# Design review: a nanobody against the YcgL domain protein EBS_2123

The target is EBS_2123, a YcgL domain-containing protein from Pseudomonadota; the sequence used here may be just one domain of it. The site is a set of largely hydrophobic strand residues and the loops beside them.

Target sequence: MADTLDCWIYKSPRKDEMYLYVPAEDDFEAVPAALLERFGQPVFVMQLALSPERPLAREDVKQVMSNLREQGFHLQMPPKLEPYLYHGNED

Starting nanobody (VHH, 116 residues): EVQLVESGGGLVQPGRSLTLSCAASGFPISNVRTGWYRQAPGKQRELVAAIKGSRIDYADSVKGRFTISRDNAKNSIYLQMNSLRPEDTALYYCAAKFPLLPPPYWGQGTQVTVSS

Numbering runs sequentially along each chain and follows no antibody scheme. All structures and binding effects described here are computed, and none has been measured.

At the start, the binder's V2, F27 and F98 rest against target M46, and its P28 against target F44. In CDR3, binder L100 meets target I9, Y19 and M46, followed by L101 on target L48 and P102 on target P55 and L56.

Each round mutates the best design so far, called the parent.

## Round 1: N to A at position 31

Once N to A at position 31 is made, the predicted interaction with the target is undermined. In the parent, this CDR1 asparagine has no stable target contact, and the variant cannot be placed with confidence, so the contacts do not explain the loss. The parent stays.

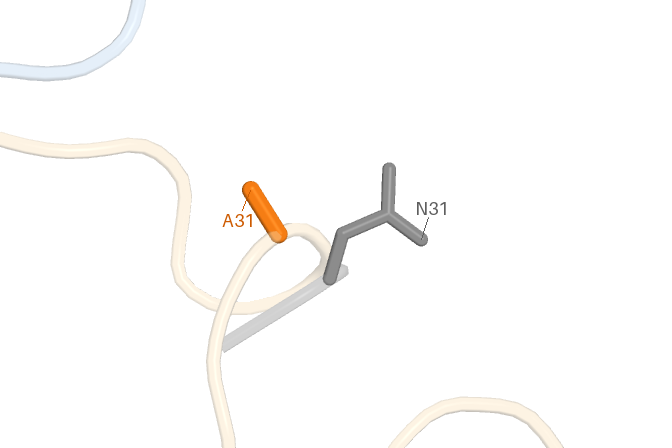
N to A at position 31, overlaid on the parent's pose, with the old side chain gray and the new one orange; target residues, blue in other close-ups, are too distant to appear. Only one of the repeated predictions is pictured each time, with dashes for its possible hydrogen bonds; a bond that most other predictions lack is treated as absent in the text.

## Round 2: T to V at position 34

Carrying T to V at position 34, the binder is about unchanged from the parent in predicted binding. The mutation swaps a hydroxyl for a methyl in CDR1 at nearly constant size. Neither residue holds a contact with the target, which fits the neutral result. T34 is retained.

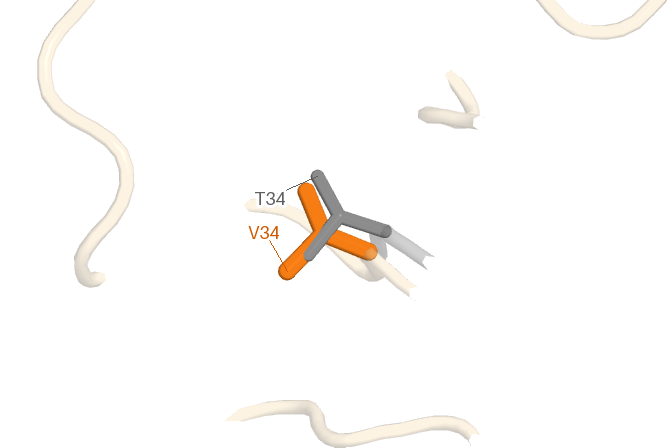
T to V at position 34, with no target residue near enough to show.

## Round 3: P to R at position 99

Think of P to R at position 99 as a predicted downgrade to binding. The CDR3 proline only grazes target Y19 and A57, and the arginine variant has no reliable pose. A positive charge might seem a natural partner for nearby target E17, but there is no sign that it helps. The mutation is dropped.

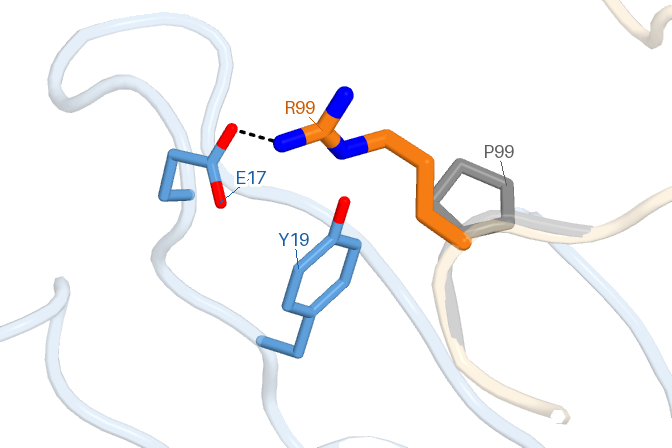
P to R at position 99, beside target E17 and Y19.

## Round 4: L to I at position 100, P to A at position 103

Once L to I at position 100 and P to A at position 103 are made, the modelled interaction is strengthened. Binder I100 keeps the leucine's packing against target I9, Y19 and M46 and its backbone hydrogen bond with target A57. Position 103, also in CDR3, has no lasting contact before or after.

The contact changes lie elsewhere. Binder F98 gains target V45, and binder L101 and Y105 gain target M46. Framework residue E1 loses its hydrogen bonds to target Q47 and A49 and its salt bridge with target R54. Added hydrophobic packing may outweigh those polar losses, though neither mutation can be credited alone. Both carry forward.

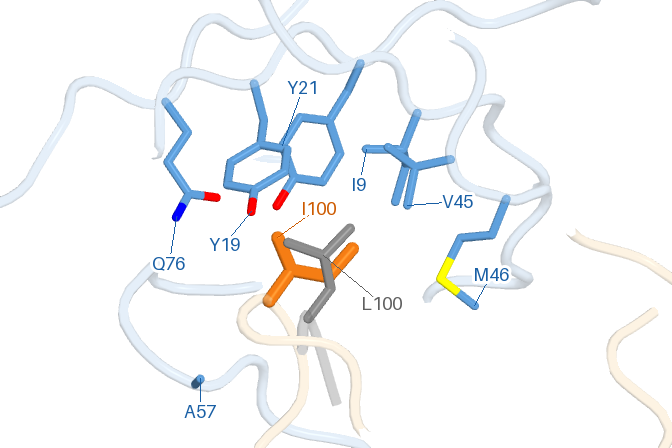
L to I at position 100, among target I9, Y19, Y21, V45, M46, A57 and Q76.

## Round 5: P to N at position 28

Carrying P to N at position 28, the binder is predicted to bind less well than the parent. The CDR1 proline lies against target F44, whereas asparagine merely brushes target V45. In this loop sequence, the mutation appears to give up a nonpolar contact for little return. The parent stands.

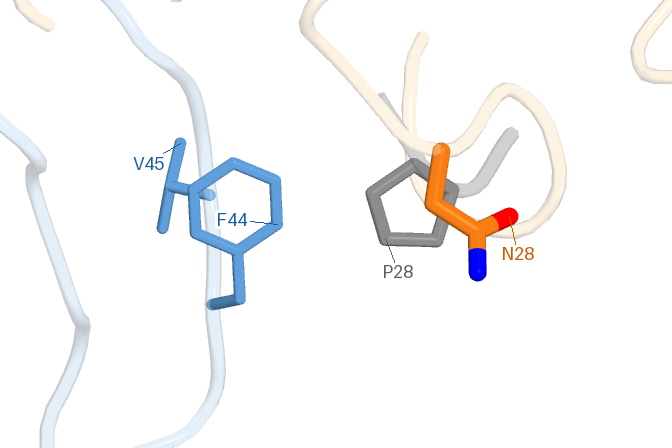
P to N at position 28, near target F44 and V45.

## Round 6: F to V at position 27, F to N at position 98, I to Y at position 100

Think of F to V at position 27, F to N at position 98 and I to Y at position 100 together as a large downgrade to predicted binding. In the parent, F27 skims target V45, F98 covers target V45 and M46, and I100 sits against target I9, Y19 and M46. The variant finds no dependable pose. A polar residue at 98 may forfeit packing and a tyrosine at 100 may crowd its site, but the effects cannot be separated. None is kept.

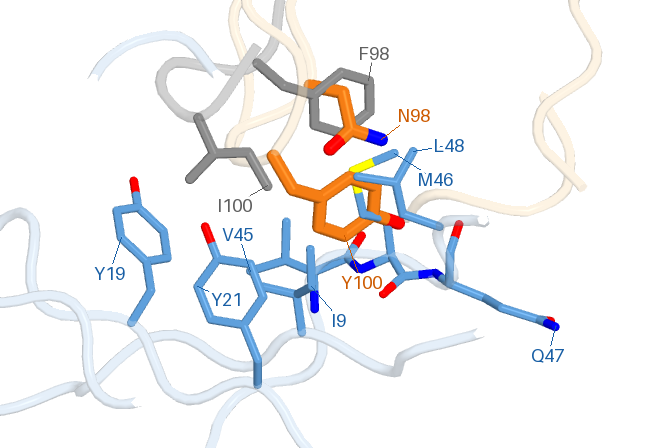
I to Y at position 100 and F to N at position 98, overlaid on the parent's pose, with target I9, Y19, V45, M46 and neighbors.

## Round 7: G to I at position 26, P to L at position 99

Once G to I at position 26 and P to L at position 99 are made, the computed interaction is weakened. In CDR1, G26 lightly touches target F44, M46 and Q47, while isoleucine grazes only the first. Binder L99 trades the proline's faint contacts for packing against target E17, an acidic partner for a nonpolar side chain. That mismatch or the loss of glycine's flexibility could be responsible. Both mutations are discarded.

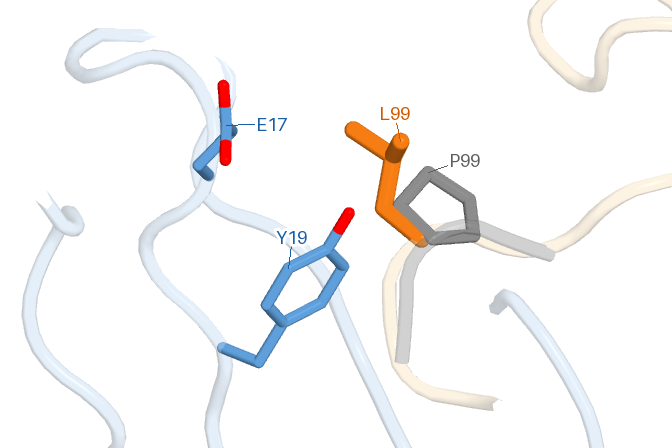
P to L at position 99, with target E17 and Y19.

## Round 8: I to V at position 100, L to F at position 101

Carrying I to V at position 100 and L to F at position 101, the binder is severely impaired in predicted binding. Both parent residues press on target M46, and I100 also reaches target I9, Y19 and A57. No trustworthy placement emerges for the variant. Valine may underfill one space while phenylalanine overfills the next, but neither is tested alone. The parent is unchanged.

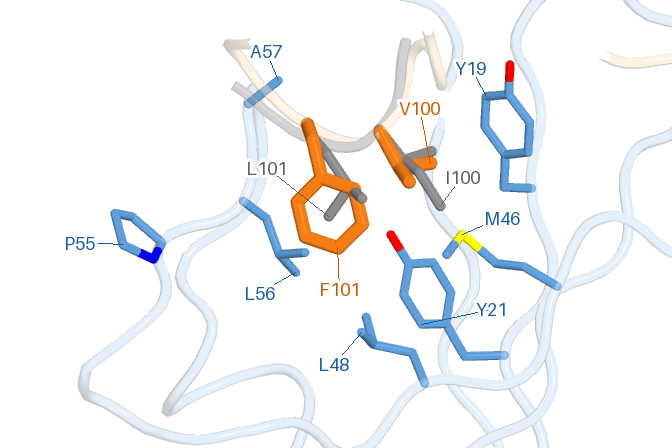
I to V at position 100 and L to F at position 101, with target residues including Y19, M46, L48 and A57.

## Round 9: L to I at position 101

Think of L to I at position 101 as a downgrade to modelled binding. Isoleucine keeps the leucine's contact with target M46 and adds target L48, so lost contacts do not explain the result. Branching closer to the backbone may fit this part of CDR3 less comfortably. L101 stays.

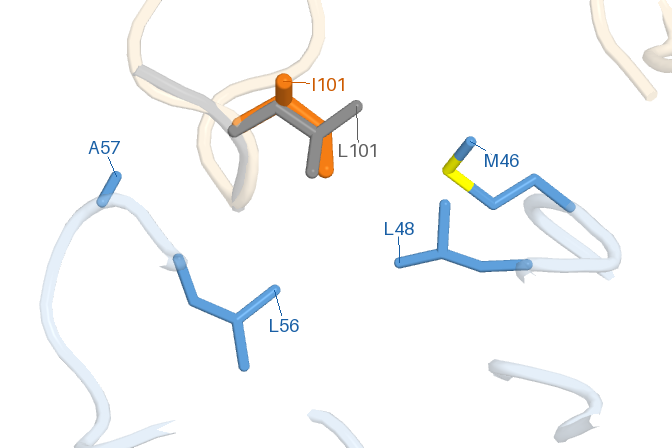
L to I at position 101, with target M46, L48, L56 and A57.

## Round 10: G to L at position 26, R to Y at position 33, F to E at position 98

Once G to L at position 26, R to Y at position 33 and F to E at position 98 are made, the predicted interaction is badly undermined. The parent's R33, in CDR1, packs and forms a salt bridge with target D91, while its F98 lies over target V45 and M46. The variant's pose is uncertain. Removing the positive charge and bringing a carboxylate to a hydrophobic surface are both plausible costs, and position 26 may contribute. All three are rejected.

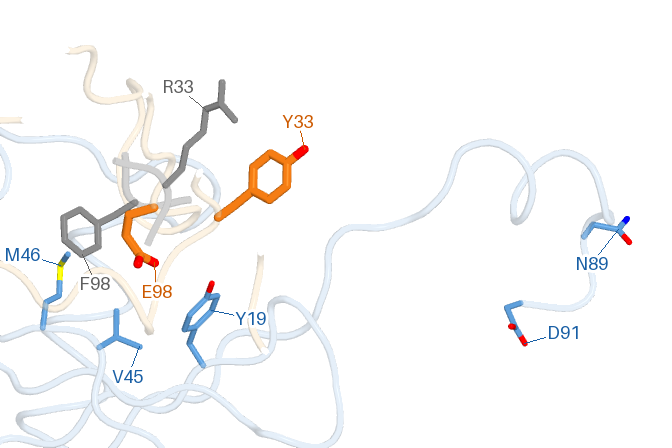
F to E at position 98 and R to Y at position 33, with target Y19, V45, M46, N89 and D91.

## Round 11: P to E at position 99

Carrying P to E at position 99, the binder improves on the parent in predicted binding. Where proline only skimmed target Y19 and A57, glutamate forms a hydrogen bond to that tyrosine. It also sits close to target E17, a like charge. The hydrogen bond, perhaps helped by a freer backbone, seems to outweigh any repulsion. E99 enters the parent.

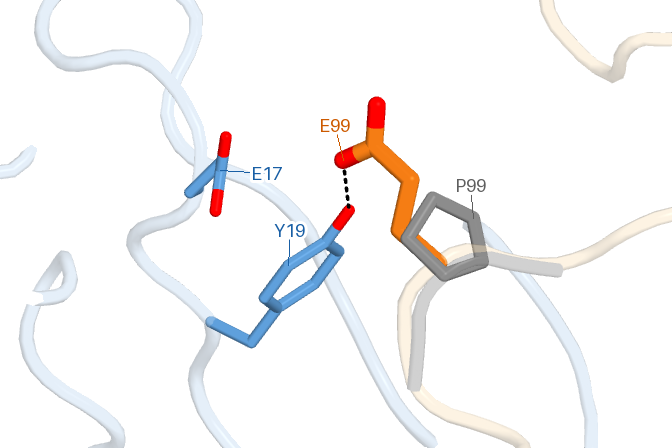
P to E at position 99, next to target E17 and Y19.

## Round 12: P to N at position 28, S to G at position 30, N to A at position 31

Think of P to N at position 28, S to G at position 30 and N to A at position 31 as a joint upgrade to predicted binding. Binder P28 simply rested on target F44. N28 packs against target F44 and V45, hydrogen-bonds to the backbone of the former and pairs backbone to backbone with the latter. Binder A31, at a previously disengaged position, contacts target V45 and bonds through its backbone to target K11. Position 30 still has no steady partner. On target M46, binder F27 gains packing and binder Y105 loses it.

The mutations at 28 and 31 each did worse alone, in earlier parents. Glycine at 30 may let CDR1 adopt a shape that uses them, but its role is not isolated and CDR3 has changed too. All three carry forward.

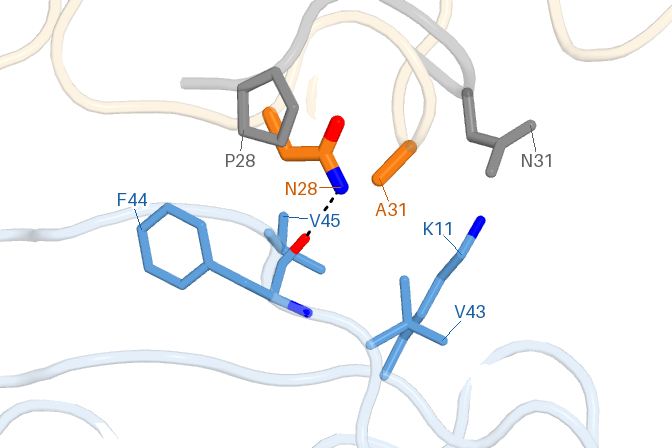
P to N at position 28 and N to A at position 31, with target K11, V43, F44 and V45.

## Round 13: L to Y at position 101

Once L to Y at position 101 is made, the modelled interaction is greatly weakened. The leucine's contact with target M46 gives way to tyrosine contacts with target L48, R54 and L56, and binder I100 loses target M46 as well. The larger ring apparently settles toward the target's loop at the expense of central packing. The parent keeps L101.

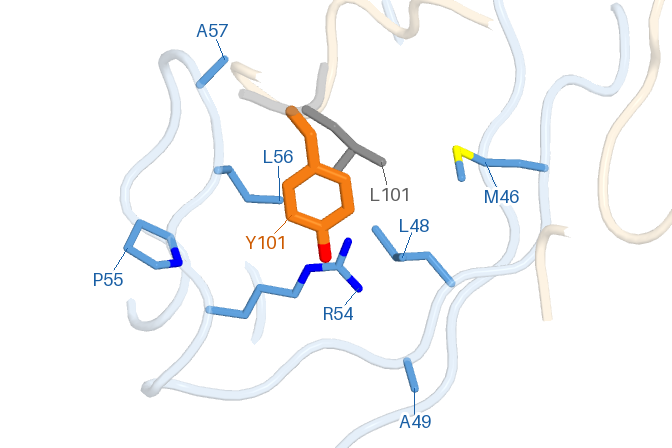
L to Y at position 101, with target residues including M46, L48, R54 and L56.

## Round 14: E to V at position 99

Carrying E to V at position 99, the binder is expected to bind more weakly than the parent. Glutamate lies against target E17 and hydrogen-bonds to target Y19, while valine only packs against the tyrosine. This supports the inference that the hydrogen bond matters, and that removing proline is not the whole benefit. E99 remains.

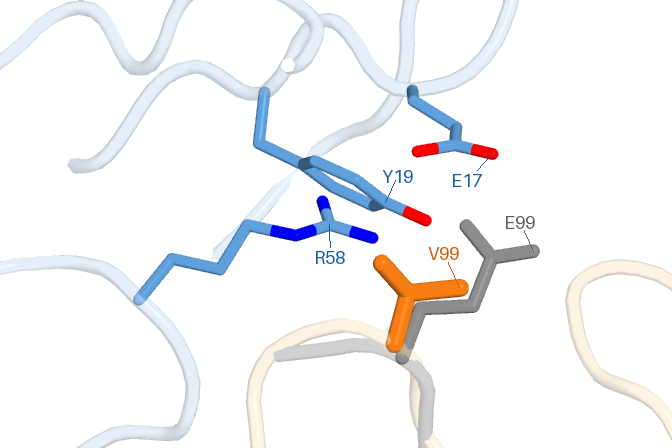
E to V at position 99, with target E17, Y19 and R58.

## Round 15: G to S at position 26, L to Y at position 101

Think of G to S at position 26 with L to Y at position 101 as a steep downgrade to computed binding. Serine preserves the backbone hydrogen bond that G26 makes with target Q47 in this parent. Binder Y101 again leaves target M46, now for target L48, R54, P55 and L56. Binder F98 also loses target V45, and binder P102 loses target L56. Tyrosine is the likelier cause, given its effect alone in round 13. Neither mutation is kept.

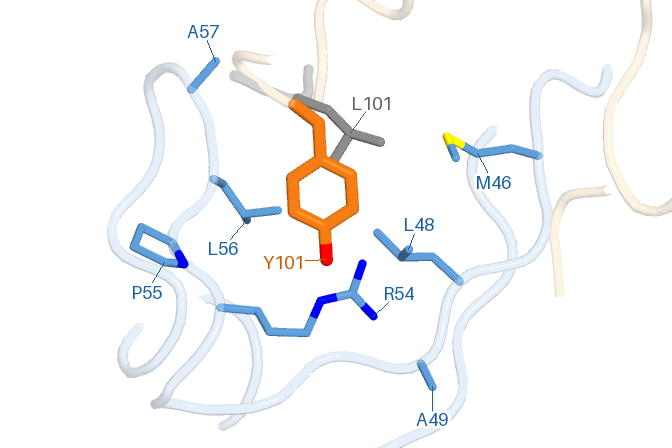
L to Y at position 101, with target M46, L48, R54, P55, L56 and neighbors.

## Round 16: L to Q at position 101

Once L to Q at position 101 is made, the predicted interaction is undermined. Glutamine contacts target L48 instead of target M46. Binder Y105 picks up the methionine, evidently without making up the difference. A polar amide is probably a poor substitute for leucine on this greasy surface. The parent holds.

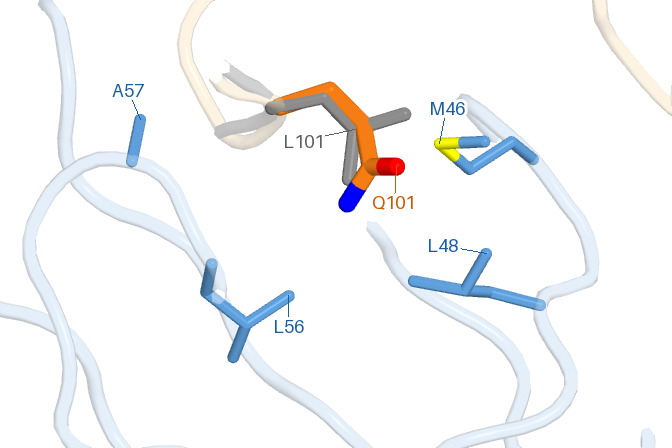
L to Q at position 101, with target M46, L48, L56 and A57.

## Round 17: F to M at position 98

Carrying F to M at position 98, the binder is improved in modelled binding relative to the parent. Phenylalanine touches target V45 and M46, whereas methionine keeps only the latter, and binder F27 loses its packing on target M46. The contacts therefore do not explain the gain. A flexible hydrophobic chain may simply fit with less strain than a rigid ring. M98 is adopted.

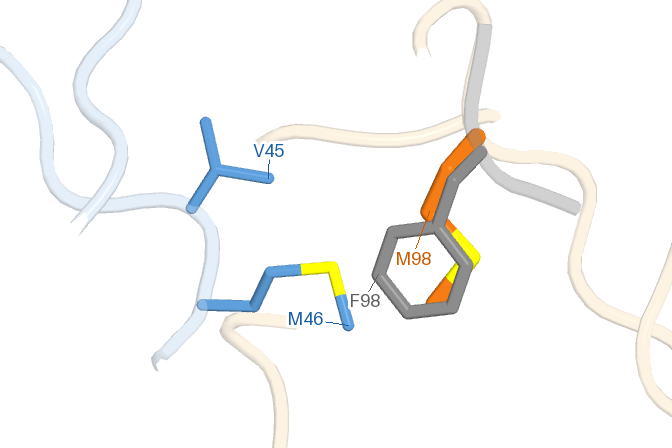
F to M at position 98, with target V45 and M46.

## The final design

The round 17 variant is the best overall, with a confidently modelled interface and far better predicted binding than the start. It carries N28, G30 and A31 in CDR1, and M98, E99, I100 and A103 in CDR3.

Final sequence: EVQLVESGGGLVQPGRSLTLSCAASGFNIGAVRTGWYRQAPGKQRELVAAIKGSRIDYADSVKGRFTISRDNAKNSIYLQMNSLRPEDTALYYCAAKMEILPAPYWGQGTQVTVSS

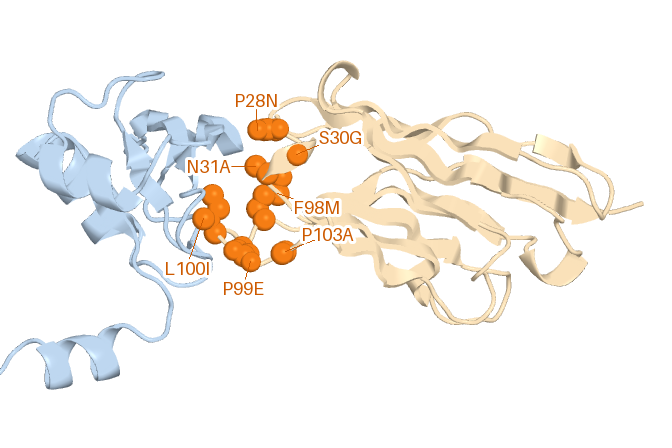
The final complex, with the target pale blue, the binder pale orange and side chains that differ from the start as orange spheres.

## What this target wants from a binder

The predictions favor nonaromatic, hydrophobic CDR3 side chains gathered around target M46: methionine at 98, isoleucine at 100 and leucine at 101. Binder I100 also covers target I9 and Y19 and bonds to the backbone of target A57, while binder P102 rests on target L56 and A57. At binder position 99, they favor a glutamate that hydrogen-bonds to target Y19, despite the neighboring negative charge.

In CDR1, they favor N28, G30 and A31 as a set, with small side chains and backbone hydrogen bonds engaging target F44, V45 and K11. Single mutations gave no warning of this combination's value.

The predictions argue most clearly against tyrosine at binder position 101, and also against isoleucine or glutamine there and arginine or valine at 99. Polar residues at 98, tyrosine or valine at 100, bulky residues at 26 and loss of R33 are suspect, though each was tried only alongside other mutations. On this surface, predicted binding appears to depend more on the fit around target M46 than on touching more residues.